Minibinder swaps against the Sushi domain of complement C1r

The target was the Sushi domain of complement C1r subcomponent from Pongo abelii.

Target sequence: KDCGQPRNLPNGAFRYTTTMGVNTYKARIQYYCHKPYYKMQTRAGSRESEQGVYTCTAQGIWKNEQKGEKIPRCLP

Starting binder sequence: SGGGSVSEQSLNYWDEEDIEYLEEMLKFHDRMIRKYKRKIKNADKNLSGAKRAARRAELMELLAQLKKNKRQTKEMLREARAAVAIKKAKAAG

Co-folded model of the target and the binder:
Amino acid sequence: KDCGQPRNLPNGAFRYTTTMGVNTYKARIQYYCHKPYYKMQTRAGSRESEQGVYTCTAQGIWKNEQKGEKIPRCLP
Amino acid sequence: SGGGSVSEQSLNYWDEEDIEYLEEMLKFHDRMIRKYKRKIKNADKNLSGAKRAARRAELMELLAQLKKNKRQTKEMLREARAAVAIKKAKAAG
């Protein structure tokens, strides 16, 4: 399955943690917010490194274990 | 390939809460742009020579990044508004 090009995060970006530019099953990206102005919206007790990780699923969608399909938000 | 269509991925990606977020971020960017313009004016006034040039260059780089981020936010707001409008029309039909 091909999940397609990941969306760029408003006020942030992503980087591949697996092969760059490969968007198929098990591909993985890390979203991050542009410092110094922004920080990632996180749940209490969760880290940015966890809530920013998205994996291409067998269903062809980019998904985070906690947030599902919704991308993270970068807050002031 | 039809021009002007909103992708299915964009429709799944954006909702009305994202519009509100992006609008608030534009307000934030405007405030920060004003703040950094003041910092540049103060550096020009309070420093001289190489120190002024170095500080000014540093502040101009930060200001340029804020302006770039504002442009990207405006582009995403346009996309989000289009996607939400399509979803609202489909729900009403």
């Amino acid at each position: 399955k091909d999940c397609g090009q990941p969306r760029n995060l408003p006020n942030g970006a992503f980087r591949y943690t697996t092969t760059m530019g490969v968007n198929t099953y098990k591909a993985r990206i890390q979203y991050y917010c542009h410092k110094p102005y922004y920080k990632m919206q996180t749940r209490a007790g969760s880290r940015e490194s966890e809530q920013g990780v998205y994996t291409c699923t067998a269903q062809g969608i980019w998904k985070n274990e906690q947030k599902g399909e919704k991308i993270p938000r970068c807050l002031p | 390939s039809g021009g002007g269509s909103v992708s299915e991925q964009s429709l799944n990606y954006w909702d009305e809460e994202d519009i509100e977020y992006l609008e608030e971020m534009l307000k934030f960017h405007d405030r920060m742009i004003r703040k950094y313009k003041r910092k540049i004016k103060n550096a020009d006034k309070n420093l001289s020579g190489a120190k002024r040039a170095a500080r000014r260059a540093e502040l101009m780089e930060l200001l340029a990044q804020l302006k770039k981020n504002k442009r990207q936010t405006k582009e995403m707001l346009r996309e989000a508004r289009a996607a939400v409008a399509i979803k609202k029309a489909k729900a009403a039909g």

All structures and binding outcomes described here were predicted by computation, and none was measured in an assay.

The first mutant put glutamate in place of Tyr21 in the binder's second helix, with glycine in place of Asn69 and asparagine in place of Met76 in its third. It was predicted to be deleterious. Neither it nor the starting design could be placed reliably on the target, so no contact explained the result. The starting design remained the template, meaning the best design so far and the basis for the next mutant.

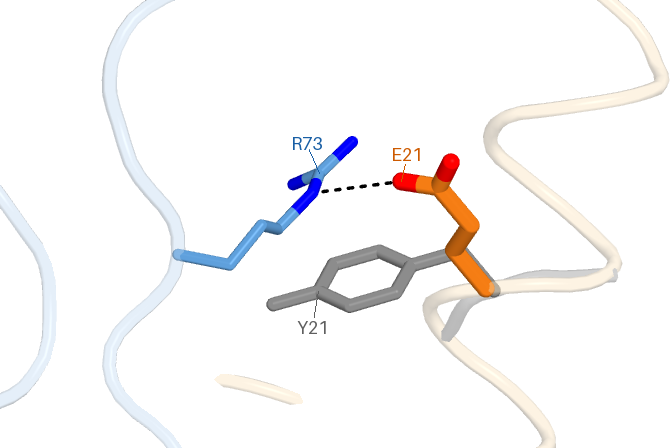
Glutamate in place of binder Tyr21 near target Arg73, with the old side chain gray, the new one orange and target residues blue. Dashes in these pictures mark polar contacts in a single prediction; a bond that most other predictions lack is treated as absent in the text.

Glutamate in place of Phe28, in the binder's second helix, was also predicted to be deleterious. The swap traded an aromatic ring for a negative charge, but the binding mode was uncertain both before and after.

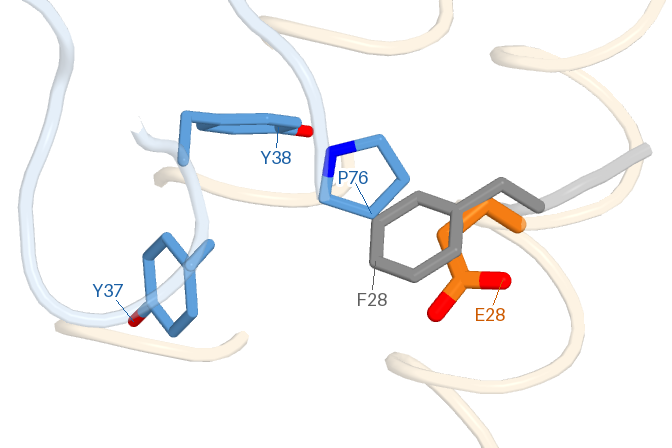
Glutamate in place of binder Phe28, with target Tyr37, Tyr38 and Pro76.

Threonine in place of Tyr21 and tryptophan in place of Phe28 were together predicted to be deleterious. One side chain of the binder's second helix shrank and the other grew, again without a dependable model of the complex to interpret.

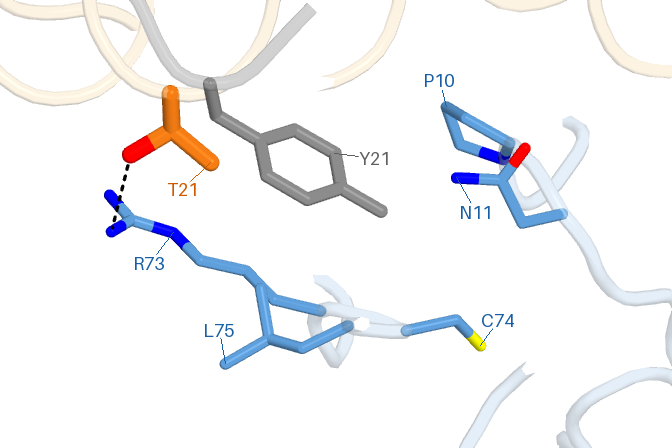
Threonine in place of binder Tyr21, with target Pro10, Asn11, Arg73, Cys74 and Leu75.

The next mutant had glutamate in place of Ser7, in a binder loop, and alanine in place of Leu66, in the third helix. The prediction was deleterious. Its position on the target stayed unresolved, leaving the cause unknown.

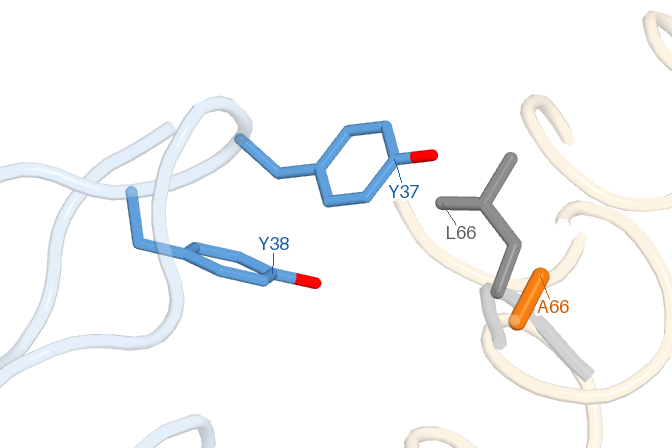
Alanine in place of binder Leu66, with target Tyr37 and Tyr38.

Proline in place of binder Phe28, on its own, was predicted to be beneficial. The binder now settled into a definite position, although the proline only grazed target Tyr38. So light a contact hardly explained the gain. Proline lacks a backbone amide hydrogen and tends to bend helices, so it may have adjusted how the second helix met the target. This mutant became the template.

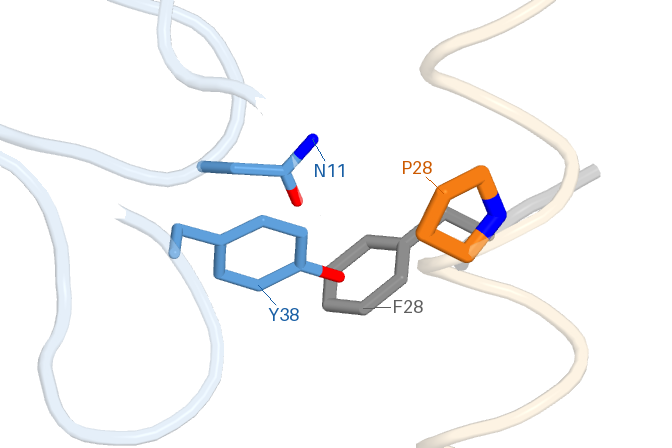
Proline in place of binder Phe28, with target Asn11 and Tyr38.

Three swaps in the binder's second helix followed: glutamine in place of His29, leucine in place of Lys35 and alanine in place of Asn42. The set was predicted to be beneficial. Gln29 kept the histidine's hydrogen bond to target Asn11, Leu35 gave up a faint contact with target Tyr37, and position 42 had no lasting contact in either form. Binder Asn69 gained a hydrogen bond to target Asn11 while losing those to the backbone of target Leu9 and Gly12, and binder Thr73 came off target Pro10. Better pairing around target Asn11 may have helped, but no single swap could be credited. All three were carried forward.

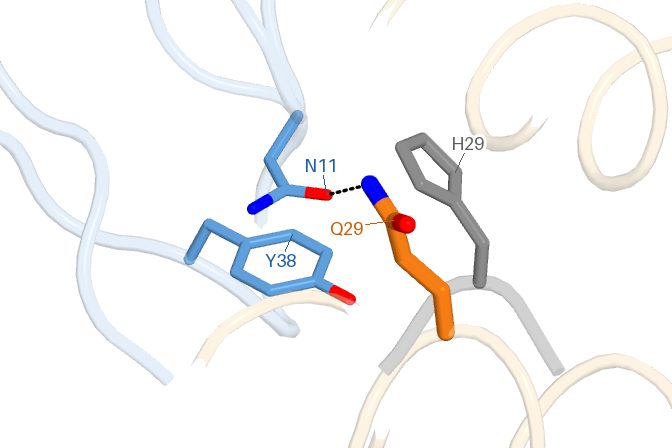
Glutamine in place of binder His29, with target Asn11 and Tyr38.

Tyrosine in place of Asn69, in the binder's third helix, was predicted to be strongly deleterious. The asparagine had hydrogen-bonded to both the backbone and the side chain of target Asn11, and with tyrosine the binder no longer docked reliably. A bulky ring probably could not reproduce the close polar fit of the small amide.

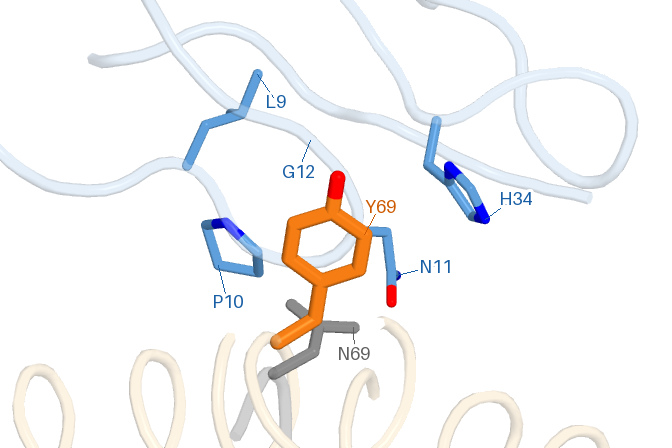
Tyrosine in place of binder Asn69, with target Leu9, Pro10, Asn11, Gly12 and His34.

With methionine in place of both Pro28 and Tyr36 in the binder's second helix, the prediction was strongly deleterious. The old residues had only brushed target Tyr38 and Tyr37, respectively, yet the mutant lost its defined placement. An effect on the binder's own shape was plausible, though the two swaps could not be separated.

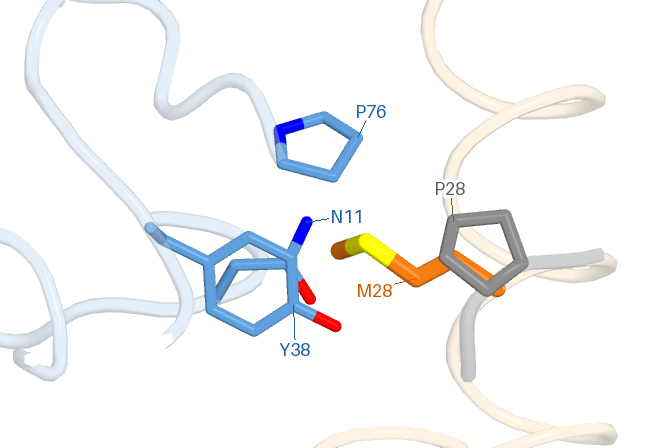
Methionine in place of binder Pro28, with target Asn11, Tyr38 and Pro76.

Another mutant changed all three binder helices, with aspartate in place of Tyr13, glutamate in place of Asp18 and phenylalanine in place of Asn69. It was predicted to be strongly deleterious, and gave no trustworthy complex. Tyr13 had rested against target Arg7, Glu69 and Lys70, hydrogen-bonding through its own backbone to target Lys70 and also bonding to the backbone of target Ile71. Asp18 had formed salt bridges with target Lys70 and Arg73. Glutamate preserved that charge, so the likelier causes were the missing tyrosine ring and a phenylalanine side chain unable to hydrogen-bond to target Asn11.

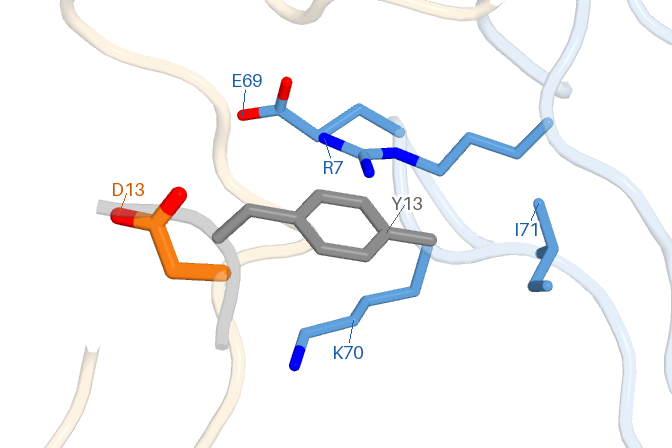
Aspartate in place of binder Tyr13, with target Arg7, Glu69, Lys70 and Ile71.

Glutamine in place of binder Tyr13, paired with glycine in place of Asn69, was likewise predicted to be strongly deleterious. No clear binding mode survived. Glutamine offered no flat ring to lay against the target's long charged side chains, while glycine removed the amide that met target Asn11 and may have loosened the third helix. Either loss might have been enough.

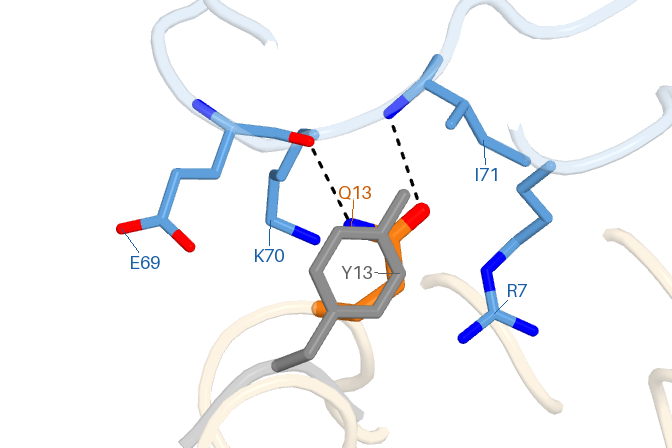
Glutamine in place of binder Tyr13, with target Arg7, Glu69, Lys70 and Ile71.

The binder next received asparagine in place of Glu17 and isoleucine in place of Gln29 in the second helix, plus isoleucine in place of Glu79 in the third. The combination was predicted to be strongly deleterious. Asn17 turned a marginal contact with target Arg73 into a hydrogen bond. However, Ile29 could only lean against target Asn11, binder Asn69 also lost a hydrogen bond to that residue, and Ile79 gave up the salt bridge to target Arg7. These polar losses probably outweighed the new bond.

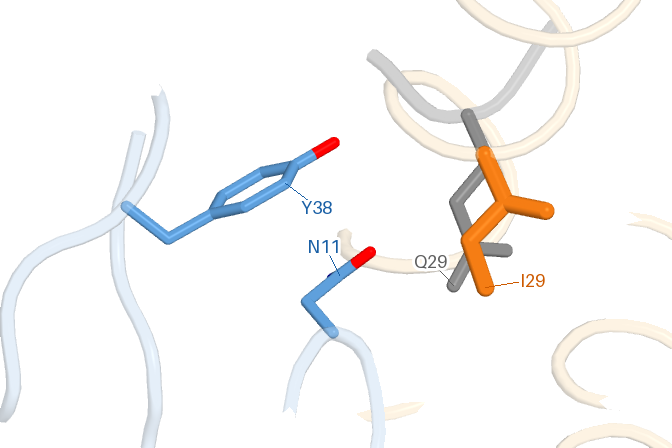
Isoleucine in place of binder Gln29, with target Asn11 and Tyr38.

Lysine in place of Gln9, in the binder's first helix, and asparagine in place of Gln72, in its third, were predicted to be strongly beneficial. Gln9 had skimmed target Ile61, and Lys9 extended that light contact to target Cys3 and Gly60. Asn72, one methylene shorter than glutamine, still sat against target Asn8. These modest differences did not explain so large a gain or show which swap mattered. Both entered the template.

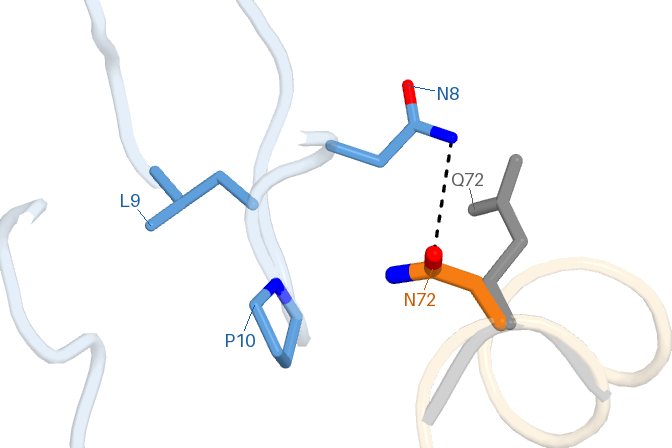
Asparagine in place of binder Gln72, with target Asn8, Leu9 and Pro10.

A binder carrying arginine in place of Met32, histidine in place of Met76 and arginine in place of Glu79 had a strongly deleterious prediction. It could no longer be positioned with confidence. Met32, in the second helix, had lain against target Tyr37, and Met76, in the third, against target Pro10. Polar replacements probably suited those rings less well, and Arg79 put a positive charge where glutamate had paired with target Arg7.

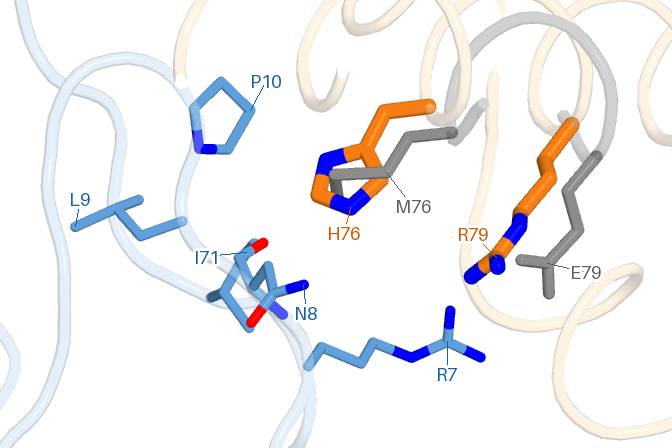
Histidine in place of binder Met76 and arginine in place of Glu79, with target Arg7, Asn8, Leu9, Pro10 and Ile71.

Restoring glutamine in place of binder Lys9, along with arginine in place of Pro28, was predicted to be deleterious. Position 9 lost its light contacts, while Arg28 kept the packing that proline now made on target Pro76 and added target Tyr38. Elsewhere, binder Trp14 reached target Arg7, binder Met25 moved from target Pro76 to Pro10, and binder Asn69 bonded to the backbone of target Leu9. Binder Tyr21 came off target Leu75, and binder Gln29 lost its bond to target Asn11. The new contacts apparently did not make up for those they displaced.

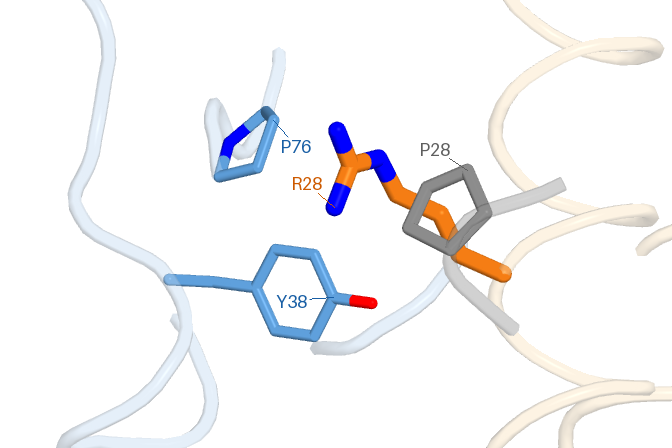
Arginine in place of binder Pro28, with target Tyr38 and Pro76.

Leucine in place of Tyr21 and methionine in place of Gln29, both in the binder's second helix, were predicted to be strongly deleterious. Tyr21 had packed against target Arg73 and Leu75 and hydrogen-bonded to the backbone of target Cys74. The mutant docked differently, with Leu21 against target Gln41 and Leu75, while Met29 just reached target Pro76 and lacked the bond to target Asn11. The two lost hydrogen bonds may have helped hold the helix in register.

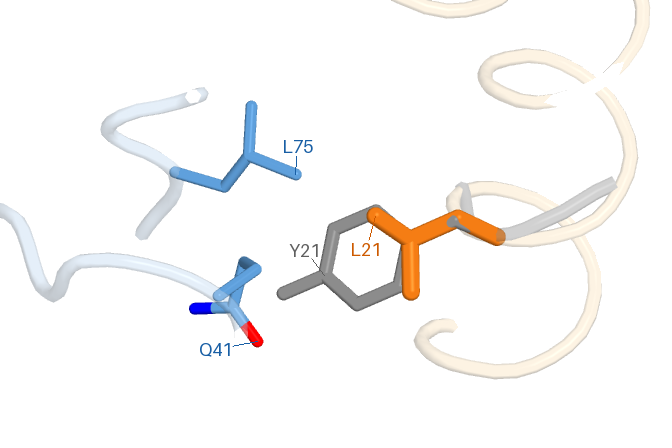
Leucine in place of binder Tyr21, with target Gln41 and Leu75.

Glutamine in place of Asp15, in the loop between the binder's first two helices, was predicted to be deleterious. A salt bridge to target Lys70 dwindled to a glancing contact, and a new hydrogen bond from binder Lys9 to the backbone of target Gly60 did not compensate. As a lone swap, it suggested that a negative charge was useful here.

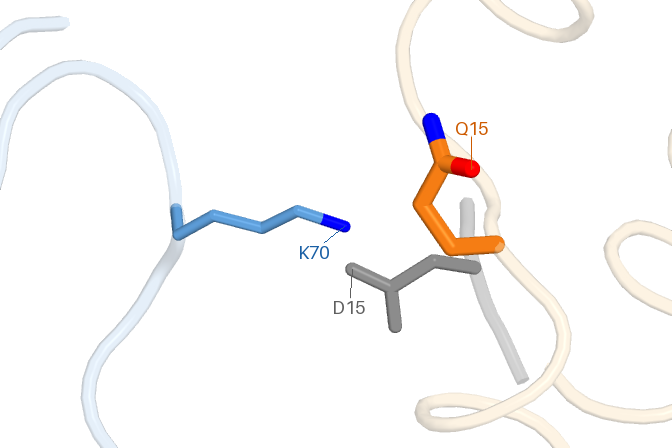
Glutamine in place of binder Asp15, with target Lys70.

For phenylalanine in place of binder Met32 together with tyrosine in place of Met76, the prediction was deleterious. Both rings added contacts: Phe32 met target Tyr38 as well as Tyr37, and Tyr76 kept target Pro10 while packing against target Asn8 and bonding to its backbone. Binder Gln65 also reached target His34. But binder Asn69 traded a hydrogen bond to target Asn11 for simple packing, binder Asn72 left target Asn8, and binder Glu79 lost its salt bridge to target Arg7. The bulkier rings may have pushed these residues off their partners.

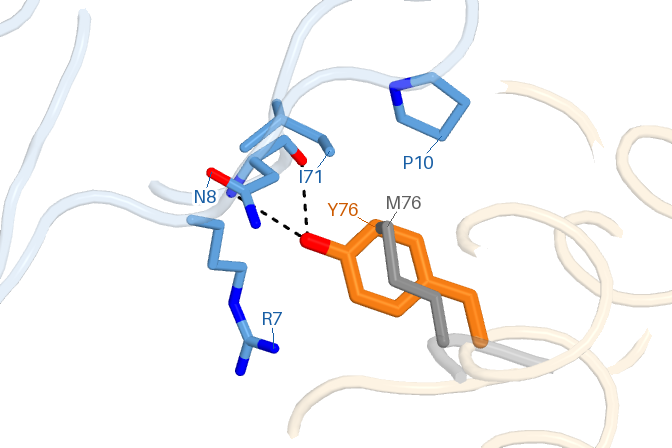
Tyrosine in place of binder Met76, with target Arg7, Asn8, Pro10 and Ile71.

Arginine in place of Lys90, near the end of the binder's third helix, was predicted to be neutral. The charge was conserved and neither residue made lasting contact with the target. The template kept its lysine.

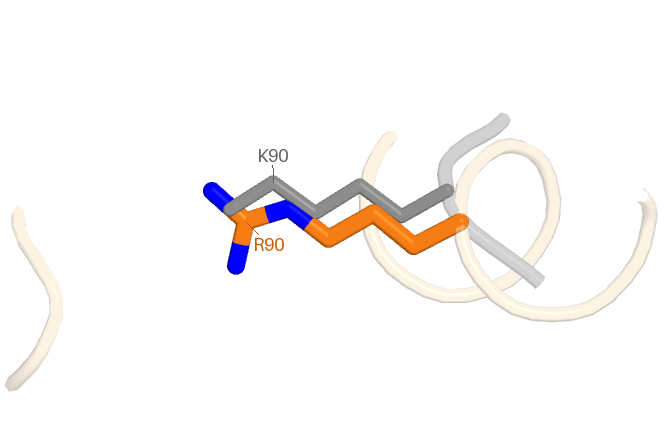
Arginine in place of binder Lys90, with no target residue close enough to draw.

Tryptophan in place of binder Tyr13, tyrosine in place of Asp15 and histidine in place of Asn72 were jointly predicted to be strongly deleterious. The complex became too uncertain to interpret. The swaps had enlarged the ring beside target Arg7, Glu69 and Lys70, removed a charge partner of that lysine and put a larger side chain by target Asn8. Any of these could have contributed.

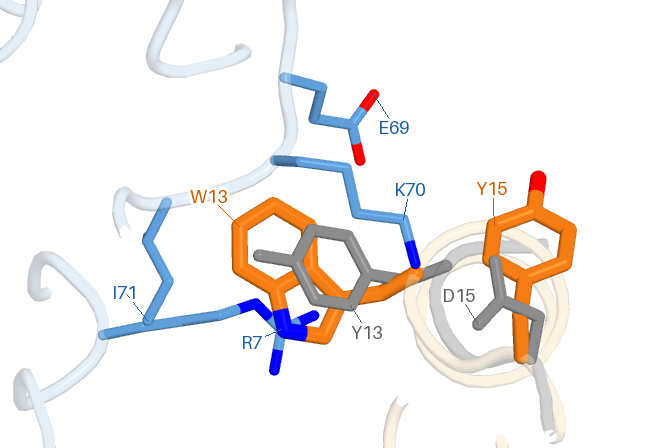
Tryptophan in place of binder Tyr13 and tyrosine in place of Asp15, with target Arg7, Glu69, Lys70 and Ile71.

The best design overall was the template carrying Lys9, Pro28, Gln29, Leu35, Ala42 and Asn72. Together these swaps were predicted to be strongly beneficial relative to the start, and the interface was modelled with confidence.

Final binder sequence: SGGGSVSEKSLNYWDEEDIEYLEEMLKPQDRMIRLYKRKIKAADKNLSGAKRAARRAELMELLAQLKKNKRNTKEMLREARAAVAIKKAKAAG

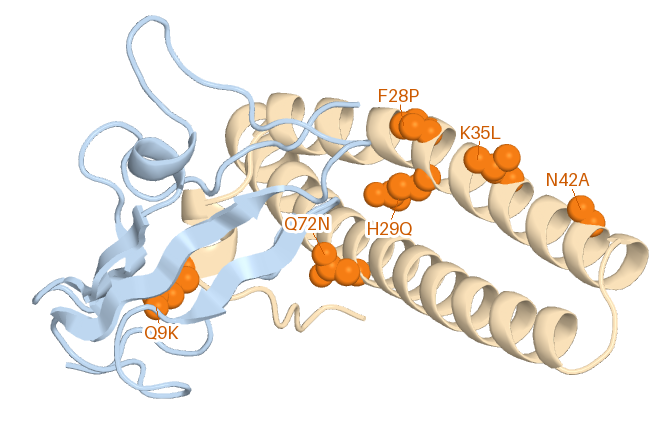
The whole final complex, with the target pale blue, the binder pale orange and side chains that differ from the start as orange spheres.

The predictions favored a binder that met this target's basic residues with acids: Asp15 for target Lys70, Asp18 for target Lys70 and Arg73, and Glu79 for target Arg7. They favored tyrosines at binder positions 13 and 21, each combining packing with a hydrogen bond to the target backbone, at Ile71 and Cys74 respectively. Amides suited the target's asparagines, with binder Gln29 and Asn69 bonding to target Asn11 and binder Asn72 resting on target Asn8. Nonpolar side chains of moderate size covered the target's rings: binder Met25 and Pro28 on target Pro76, binder Met76 on target Pro10, and binder Met32 on target Tyr37, to which binder Tyr36 also hydrogen-bonded.

Single swaps gave the most direct support for binder Asp15, Pro28 and Asn69, whereas the other preferences rested on combined swaps or modelled contacts alone. The predictions disfavored an aromatic ring at binder position 69, removing or reversing the salt-bridging charges, replacing Tyr13 or Tyr21, and making position 29 hydrophobic. Extra packing from larger side chains was not favored where it came with the loss of established hydrogen bonds or salt bridges.